# Designing a nanobody against ribosomal protein uL18

The target is large ribosomal subunit protein uL18.

Target sequence: MITKVDRNAVRKKRHARIRKKIFGTTERPRLSVFRSNKHIYAQIIDDTKSATIVSASTLDKEFGLDSTNNIEAAKKVGELVAKRALEKGIKQVVFDRGGYLYHGRVKALADAAREAGLEF

Starting nanobody, numbered sequentially along the chain: DVQLVESGGGLVQAGGSLRVSCAASGRTFSDLSMGWFRQAPGKEREFVAAISSFGLVTYYADSVKGRFTISRDSAKNTVYLQMNSLKPEDTAVYYCAARERGRYVNQYREESYDYWGQGTQVTVSS

Computed backbone of the complex, before any changes:
């Protein structure tokens, strides 16, 4: 979970609420986003099996861009995870913004995944 | 402010192959999702193929799957449509289309595309 300038009680309440609203099934798995200081990650997860179906990140051999933590990087990770999902026959996901706000790199990743053909 | 110029159209016999090209200018090529549409005489313009901004995902109309291949070359700012096993019903004006990334859109719909080329004629004789 990404820490913001927030009160602990507000964060815990929001985190718990988010977790209750977002659950990935086998038919509609969860697209989850994580950011580190240097890298951007996406996973598609079947929560009924606690299993990652596909993933993509700025560490992948196929990624191929110089920068790994900007908007362009997020877009390519979104497209790459969508490609891998579609190859497995997954078209529908539920998006989990990972406790981040829906803007910047997180939004760019989601938009690119949608443009590549994922429905959410 | 995006300009698209198609080339490579022509006359080809049924069963033959042809590659049409679309050169893009006026904006960063990697910011564009690209597609091909075609319009036969007396028919509405229809979707043929599309390719994502980084080229990782491709889409095809059912009528061309297995015969046509869309690709892009970022070094040349160009999108290609390789058309194999051509049939007389593939005869049409082929239009290149582009849109900017970052919006939810249906890549199969011509209304989702902001920029269009002038078209290149492909004629397949039987």
């Amino acid at each position: 979970m990404i820490t913001k300038v927030d009160r602990n009680a507000v964060r815990k309440k929001r985190h718990a609420r988010i977790r209750k609203k977002i659950f990935g099934t086998t038919e509609r798995p969860r697209l989850s986003v994580f950011r580190s200081n240097k890298h951007i990650y996406a996973q598609i997860i079947d929560d009924t099996k606690s299993a990652t179906i596909v993933s993509a990140s700025t560490l992948d051999k196929e990624f191929g861009l110089d920068s790994t933590n900007n908007i362009e990087a997020a877009k390519k990770v979104g497209e790459l995870v969508a490609k891998r999902a579609l190859e497995k026959g997954i078209k529908q996901v539920v998006f989990d913004r990972g406790g981040y706000l829906y803007h910047g790199r997180v939004k760019a990743l989601a938009d690119a995944a949608r443009e590549a053909g994922l429905e959410f | 402010d995006v300009q698209l110029v198609e080339s490579g159209g022509g006359l080809v016999q049924a069963g033959g192959s042809l590659r049409v090209s679309c050169a893009a200018s006026g904006r960063t090529f990697s910011d564009l999702s690209m597609g091909w549409f075609r319009q036969a005489p007396g028919k509405e313009r229809e979707f043929v193929a599309a390719i994502s901004s980084f080229g990782l995902v491709t889409y095809y109309a059912d009528s061309v799957k297995g015969r046509f291949t869309i690709s892009r070359d970022s070094a040349k700012n160009t999108v290609y449509l390789q058309m194999n096993s051509l049939k007389p019903e593939d005869t049409a004006v082929y239009y290149c289309a582009a849109r900017e990334r970052g919006r939810y859109v249906n890549q199969y719909r011509e209304e989702s595309y902001d920029y269009w080329g002038q078209g290149t004629q492909v004629t397949v004789s039987s």

All structures and outcomes here are predicted by computer, and none comes from an experiment.

## Round 1

Q: What does L56S do in the nanobody's CDR2 loop?

A: The variant is predicted to bind far more weakly than the starting design, our template. Leu56 lies against the target's Glu79, Leu80 and Lys83, and its backbone hydrogen-bonds to Glu79. With serine, the model finds no reliable placement. A small polar side chain probably cannot cover this stretch of helix as leucine does, so Leu56 stays.

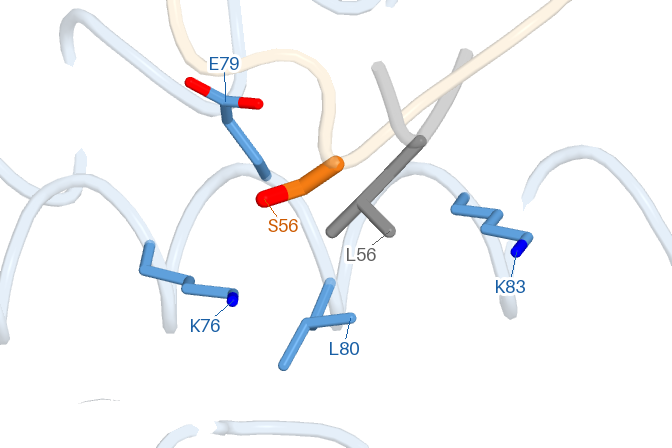
L56S near target Lys76, Glu79, Leu80 and Lys83, with the old side chain in gray, the new one in orange and target residues in blue. Throughout, dashed lines are the polar contacts of just the one model drawn; the description keeps to bonds found in a majority of the models.

## Round 2

Q: How does F54Y+L56F, also in CDR2, compare with the template?

A: The modelled interaction gets much weaker, and both substitutions are dropped. Phe54 rests on the target's Glu72, Lys75, Lys76 and Glu79, with a backbone hydrogen bond to Glu79. An added hydroxyl here, or a ring replacing Leu56, may upset a close fit. The variant has no dependable pose, so we cannot tell which.

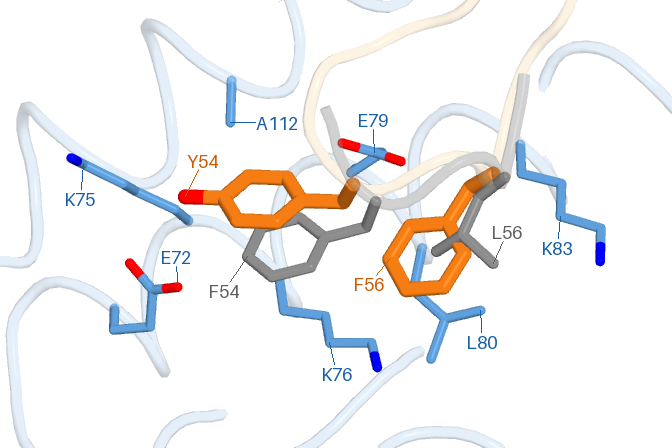
F54Y+L56F laid onto the template's pose, near target Glu72, Lys75, Lys76, Glu79, Leu80 and Lys83.

## Round 3

Q: What happens when a CDR2 change is paired with one in CDR3, as in F54G+R101Y?

A: The pair is far inferior by the score and is set aside. Glycine removes the Phe54 ring from the target helix. Tyrosine replaces Arg101, which touches the target's Glu115 and the similarly charged Lys75. Losing the ring is a plausible cause, but the docking becomes uncertain and the effects cannot be separated.

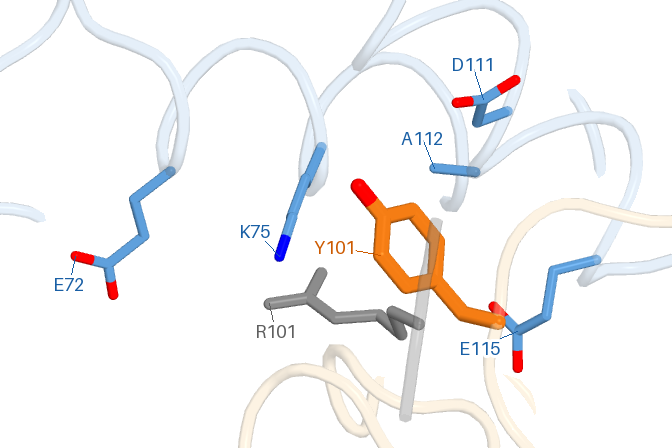
R101Y near target Glu72, Lys75, Asp111, Ala112 and Glu115.

## Round 4

Q: And F54R+R101K, at the same positions?

A: This is predicted to weaken binding greatly, leaving the template unchanged. No trustworthy complex emerges. Arginine at 54 would bring positive charge toward the target's Lys75 and Lys76, while lysine at 101 would preserve the charge already near Lys75. Either could be unfavorable.

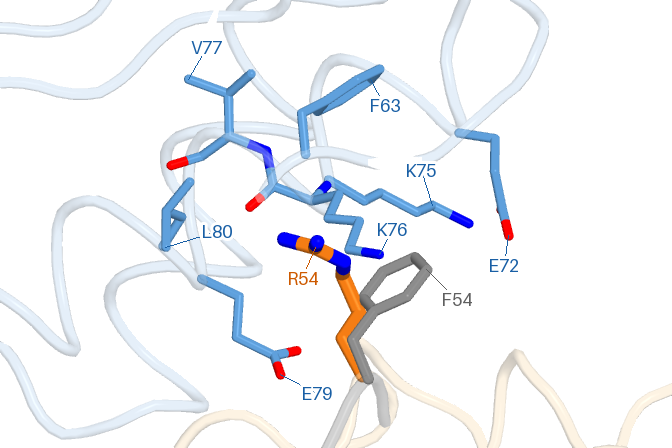
F54R laid onto the template's pose, near target Glu72, Lys75, Lys76 and Glu79.

## Round 5

Q: What is the effect of R99Y in CDR3?

A: The predicted effect is strongly negative, so Arg99 remains. It only grazes the target's Glu115, yet the tyrosine variant cannot be placed with confidence. So light a contact does not explain the loss. Arginine may supply a useful charge near the glutamate or support the loop's shape.

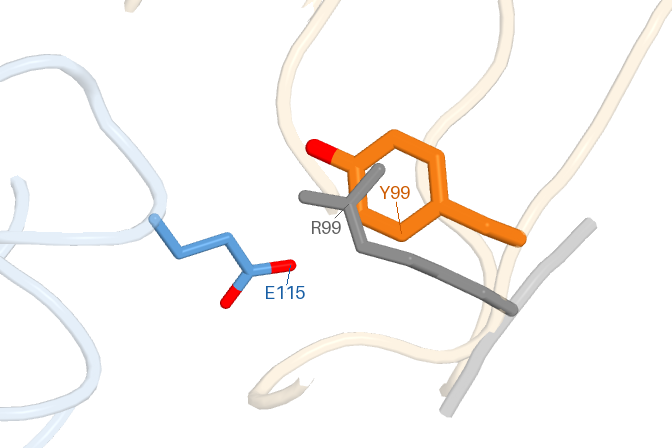
R99Y near target Glu115.

## Round 6

Q: How does the nanobody fare with F54D alone?

A: It is predicted to bind much more weakly, and Phe54 is retained. The model no longer settles on a pose. Aspartate lacks the ring's broad surface and would put negative charge near the target's Glu72 and Glu79. With this single substitution, we can attribute the loss to position 54 itself.

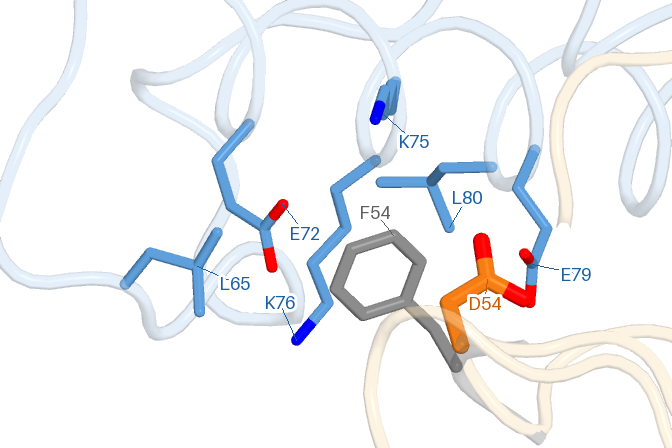
F54D laid onto the template's pose, near target Glu72, Lys75, Lys76 and Glu79.

## Round 7

Q: What does G102F do in CDR3?

A: The modelled interaction gets weaker, and the template stands. Gly102 just brushes the target's Asp111 and Glu115, whereas the phenylalanine variant has no reliable pose. A rigid, nonpolar ring may be a poor neighbor for these acidic residues, though the contacts cannot confirm that.

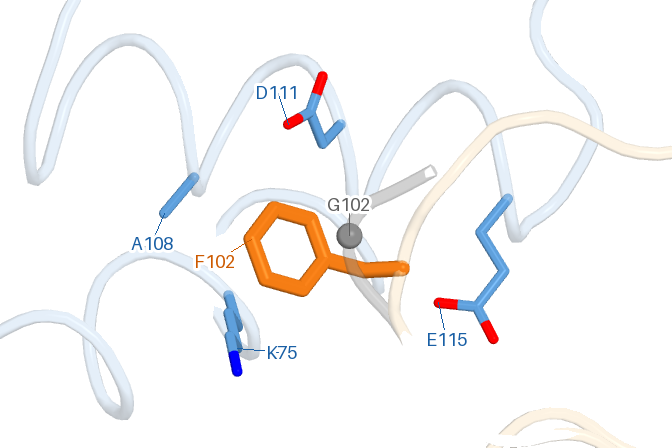
G102F near target Lys75, Ala108, Asp111 and Glu115.

## Round 8

Q: Where does S52G+L56E, in CDR2, leave us?

A: The result is far inferior by the score, and neither substitution is kept. Glycine removes the hydroxyl through which Ser52 hydrogen-bonds to the target's Glu79. Glutamate replaces the nonpolar Leu56 with a negative charge beside that same residue. Both could hurt, and the uncertain docking leaves their shares unknown.

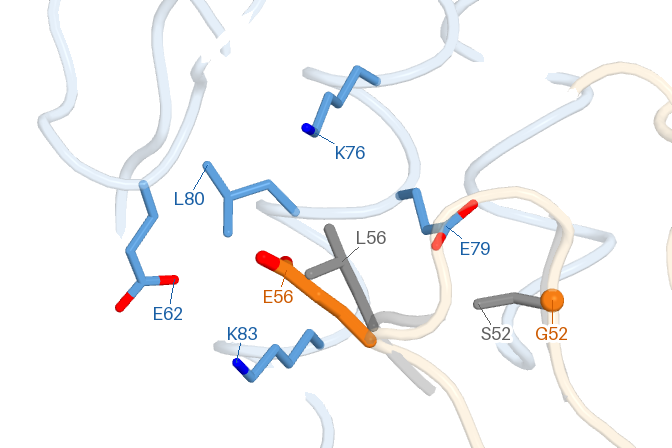
S52G+L56E laid onto the template's pose, near target Lys76, Glu79, Leu80 and Lys83.

## Round 9

Q: What follows from combining CDR2 and CDR3 changes in S53M+R101Y?

A: The variant is predicted to bind far more tightly and becomes the template. Ser53 hardly reached the target's Glu79, but Met53 hydrogen-bonds to it through the backbone and lies against Ala112. Tyr101 keeps arginine's contacts with the target's Lys75 and Glu115, adds Asp111, and removes the positive charge beside Lys75. Elsewhere, the nanobody's Ser30 gains a backbone hydrogen bond to Lys75, and its Arg99 forms a salt bridge with Glu115.

Fuller packing and less repulsion probably contribute, though neither substitution is tested alone. Since R101Y also appeared in round 3, the loss there now points more toward F54G.

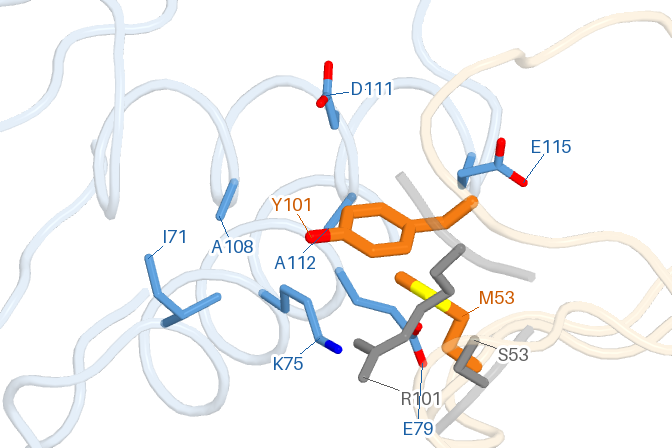
S53M+R101Y near target Lys75, Glu79, Asp111, Ala112 and Glu115.

## Round 10

Q: What does Q107R, further along CDR3, do to this template?

A: It is predicted to strengthen binding and is carried forward. Gln107 made no lasting contact, while Arg107 hydrogen-bonds to the backbone of the target's Glu115. This lies near the end of a helix, where exposed carbonyl oxygens can accept hydrogen bonds. Arginine's reach and positive charge likely suit that setting.

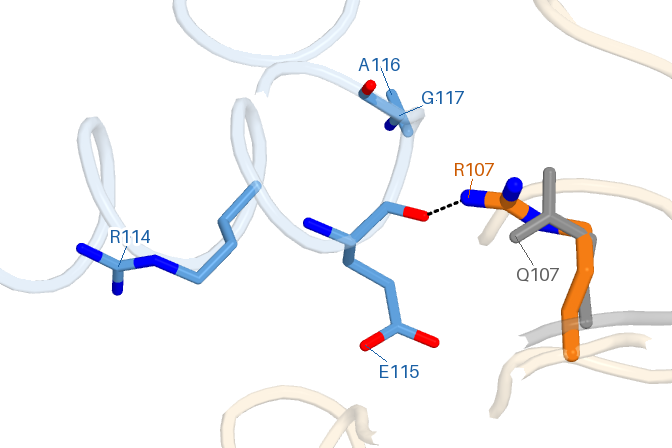
Q107R near target Arg114, Glu115, Ala116 and Gly117.

## Round 11

Q: Does M34F in CDR1 make a difference?

A: The predicted effect is essentially neutral, and the template keeps Met34. Neither methionine nor phenylalanine contacts the target consistently. This position usually points into a nanobody's core, which may accommodate either nonpolar residue.

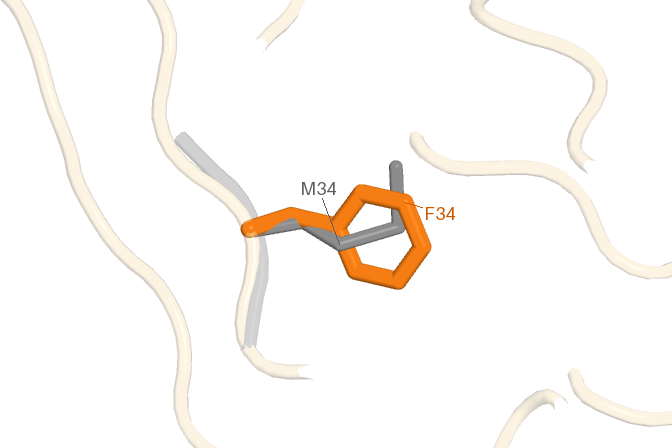
M34F, with no target residue close enough to be drawn.

## Round 12

Q: What about G102K+V105R, both in CDR3?

A: The modelled interaction gets stronger, and the pair joins the template. The contacts offer little explanation: Lys102 only skims the target's Asp111, where glycine skimmed Asp111 and Glu115, and position 105 has no persistent contact before or after. Added positive charge near the acidic patch may help, but we cannot credit either substitution individually. Set beside round 7, this suggests that position 102 has room for a long side chain, provided its shape or charge suits.

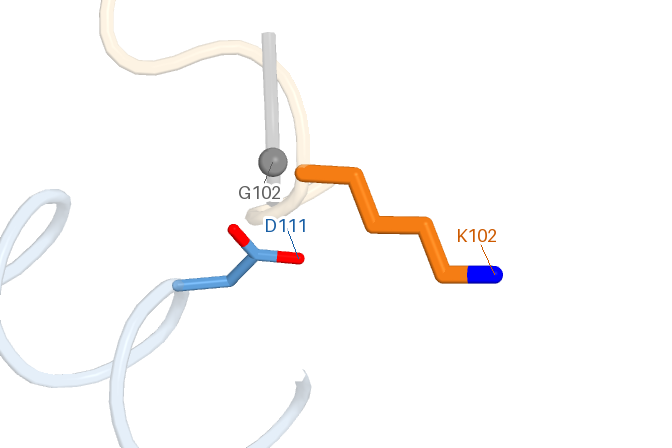
G102K near target Asp111.

## Round 13

Q: How does S33N in CDR1 compare?

A: It is inferior by the score, so Ser33 stays. Serine both hydrogen-bonds to and nestles against the target's Glu115, while asparagine keeps only the bond. The nanobody's Tyr104 gains a backbone hydrogen bond to Glu115, but its Tyr101 loses packing there. The larger side chain seems to disturb the fit around this glutamate, at a cost the new bond does not repay.

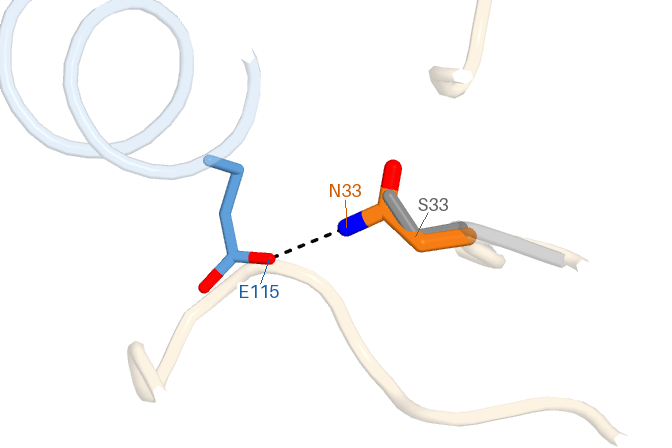
S33N near target Glu115.

## Round 14

Q: What comes of Y104R in CDR3?

A: Predicted binding is about the same, and the template retains Tyr104. Both side chains lie against the target's Arg114. Arginine adds a hydrogen bond to the backbone of the target's Phe120, but also puts positive charge next to Arg114. The attraction and repulsion may roughly cancel.

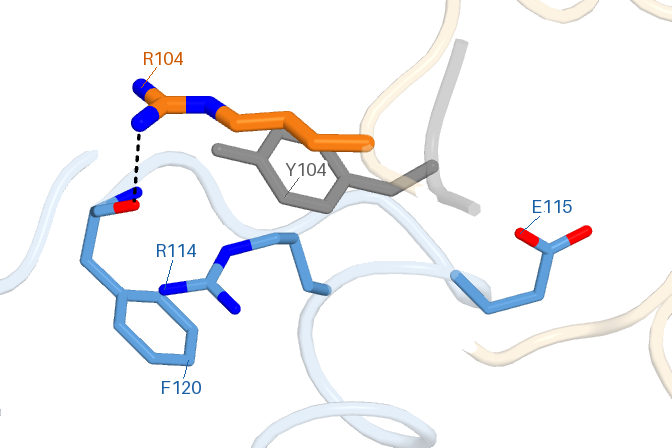
Y104R near target Arg114, Glu115 and Phe120.

## Round 15

Q: What is the effect of S52N+Y101F, spanning CDR2 and CDR3?

A: The predicted effect is strongly negative, and the pair is discarded. Asn52 still touches the target's Glu79 but loses serine's hydrogen bond to it, instead contacting Ala116 and bonding to the Glu115 backbone. Phe101 keeps Lys75 and Asp111 but trades Glu115 for Ala108 and Ala112. The nanobody's Met53 also loses contact with Lys75, and its Leu56 with Lys83.

The new contacts, and relief of a like-charge approach between the nanobody's Asp31 and the target's Glu72, apparently cannot compensate. Either substitution could drive the rearrangement.

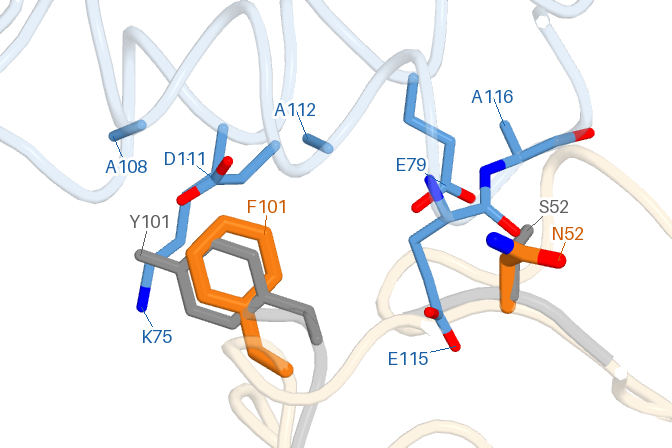
S52N+Y101F near target Lys75, Glu79, Ala108, Asp111, Ala112, Glu115 and Ala116.

## Round 16

Q: How does S30T+F54L, in CDR1 and CDR2, fare?

A: It is predicted to bind much more weakly, so the template is unchanged. Thr30 keeps the backbone bond to the target's Lys75 but loses serine's hydrogen bond to Glu72. Leu54 also loses Glu72, while holding on to Lys75, Lys76 and Glu79. The nanobody's Met53 gives up its backbone bond to Glu79, and its Leu56 leaves Lys83. Together, these chemically mild changes appear to loosen the hold along the helix.

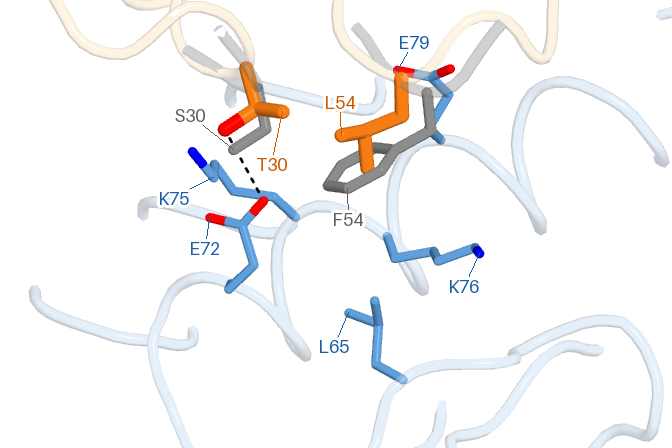
S30T+F54L near target Glu72, Lys75, Lys76 and Glu79.

## Round 17

Q: What does S30I+S33D do in CDR1?

A: The modelled interaction gets far weaker, and both serines stay. No convincing pose is found. Isoleucine lacks the hydroxyl that bonds Ser30 to the target's Glu72, and aspartate would face Glu115 with a like charge where Ser33 hydrogen-bonds to it. Either could account for the loss.

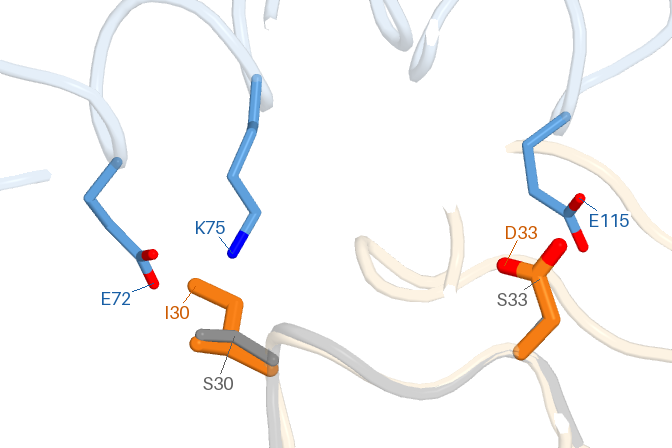
S30I+S33D laid onto the template's pose, near target Glu72, Lys75 and Glu115.

## The resulting design

The best design is the template from round 12, carrying S53M+R101Y+G102K+V105R+Q107R. It is predicted to bind far more tightly than the starting nanobody, with a confidently modelled interface.

Its sequence: DVQLVESGGGLVQAGGSLRVSCAASGRTFSDLSMGWFRQAPGKEREFVAAISMFGLVTYYADSVKGRFTISRDSAKNTVYLQMNSLKPEDTAVYYCAAREYKRYRNRYREESYDYWGQGTQVTVSS

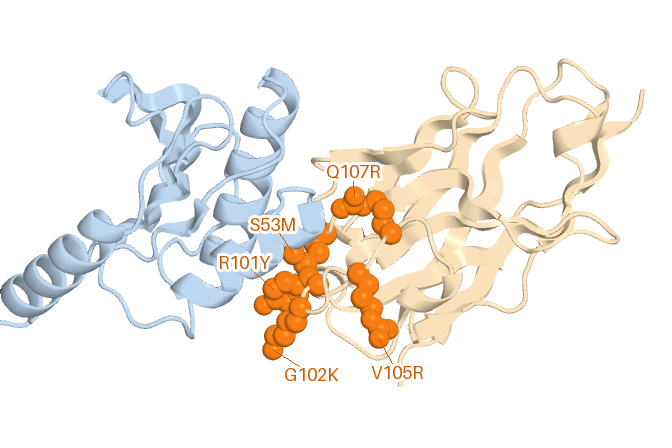
The whole final complex, with the target in pale blue, the nanobody in pale orange and the side chains that differ from the start as orange spheres.

## What this target wants from a binder

Along the target helix running through Glu72 to Leu86, the predictions favor nonpolar cover with well-placed hydrogen bonds. The nanobody's Met53, Phe54, Leu56 and Val57 supply the cover. Its Ser52 and the backbone of residues 53 to 56 bond to Glu79, while Ser30 bonds to Glu72 and Asp31 pairs with Lys75.

Around the target's Asp111 to Ala116, the predictions favor hydrogen-bond donors and positive charge. The nanobody's Ser33, Arg99 and Arg107 converge on Glu115, Tyr59 bonds to the Ala116 backbone, and Tyr101 spans the two helices without bringing charge to Lys75. Lys102 and Arg105 are favored as a pair, despite little direct contact.

The predictions argue against serine at 56, aspartate at 54, asparagine at 33, tyrosine at 99 and phenylalanine at 102. Every variant that replaces Ser30, Ser52, Phe54 or Leu56 is predicted to bind far more weakly, although most carry a second substitution. Above all, the predictions favor preserving the close fit around the target's Glu79 and Glu115, since new contacts bring no computed benefit here when they displace those already in place.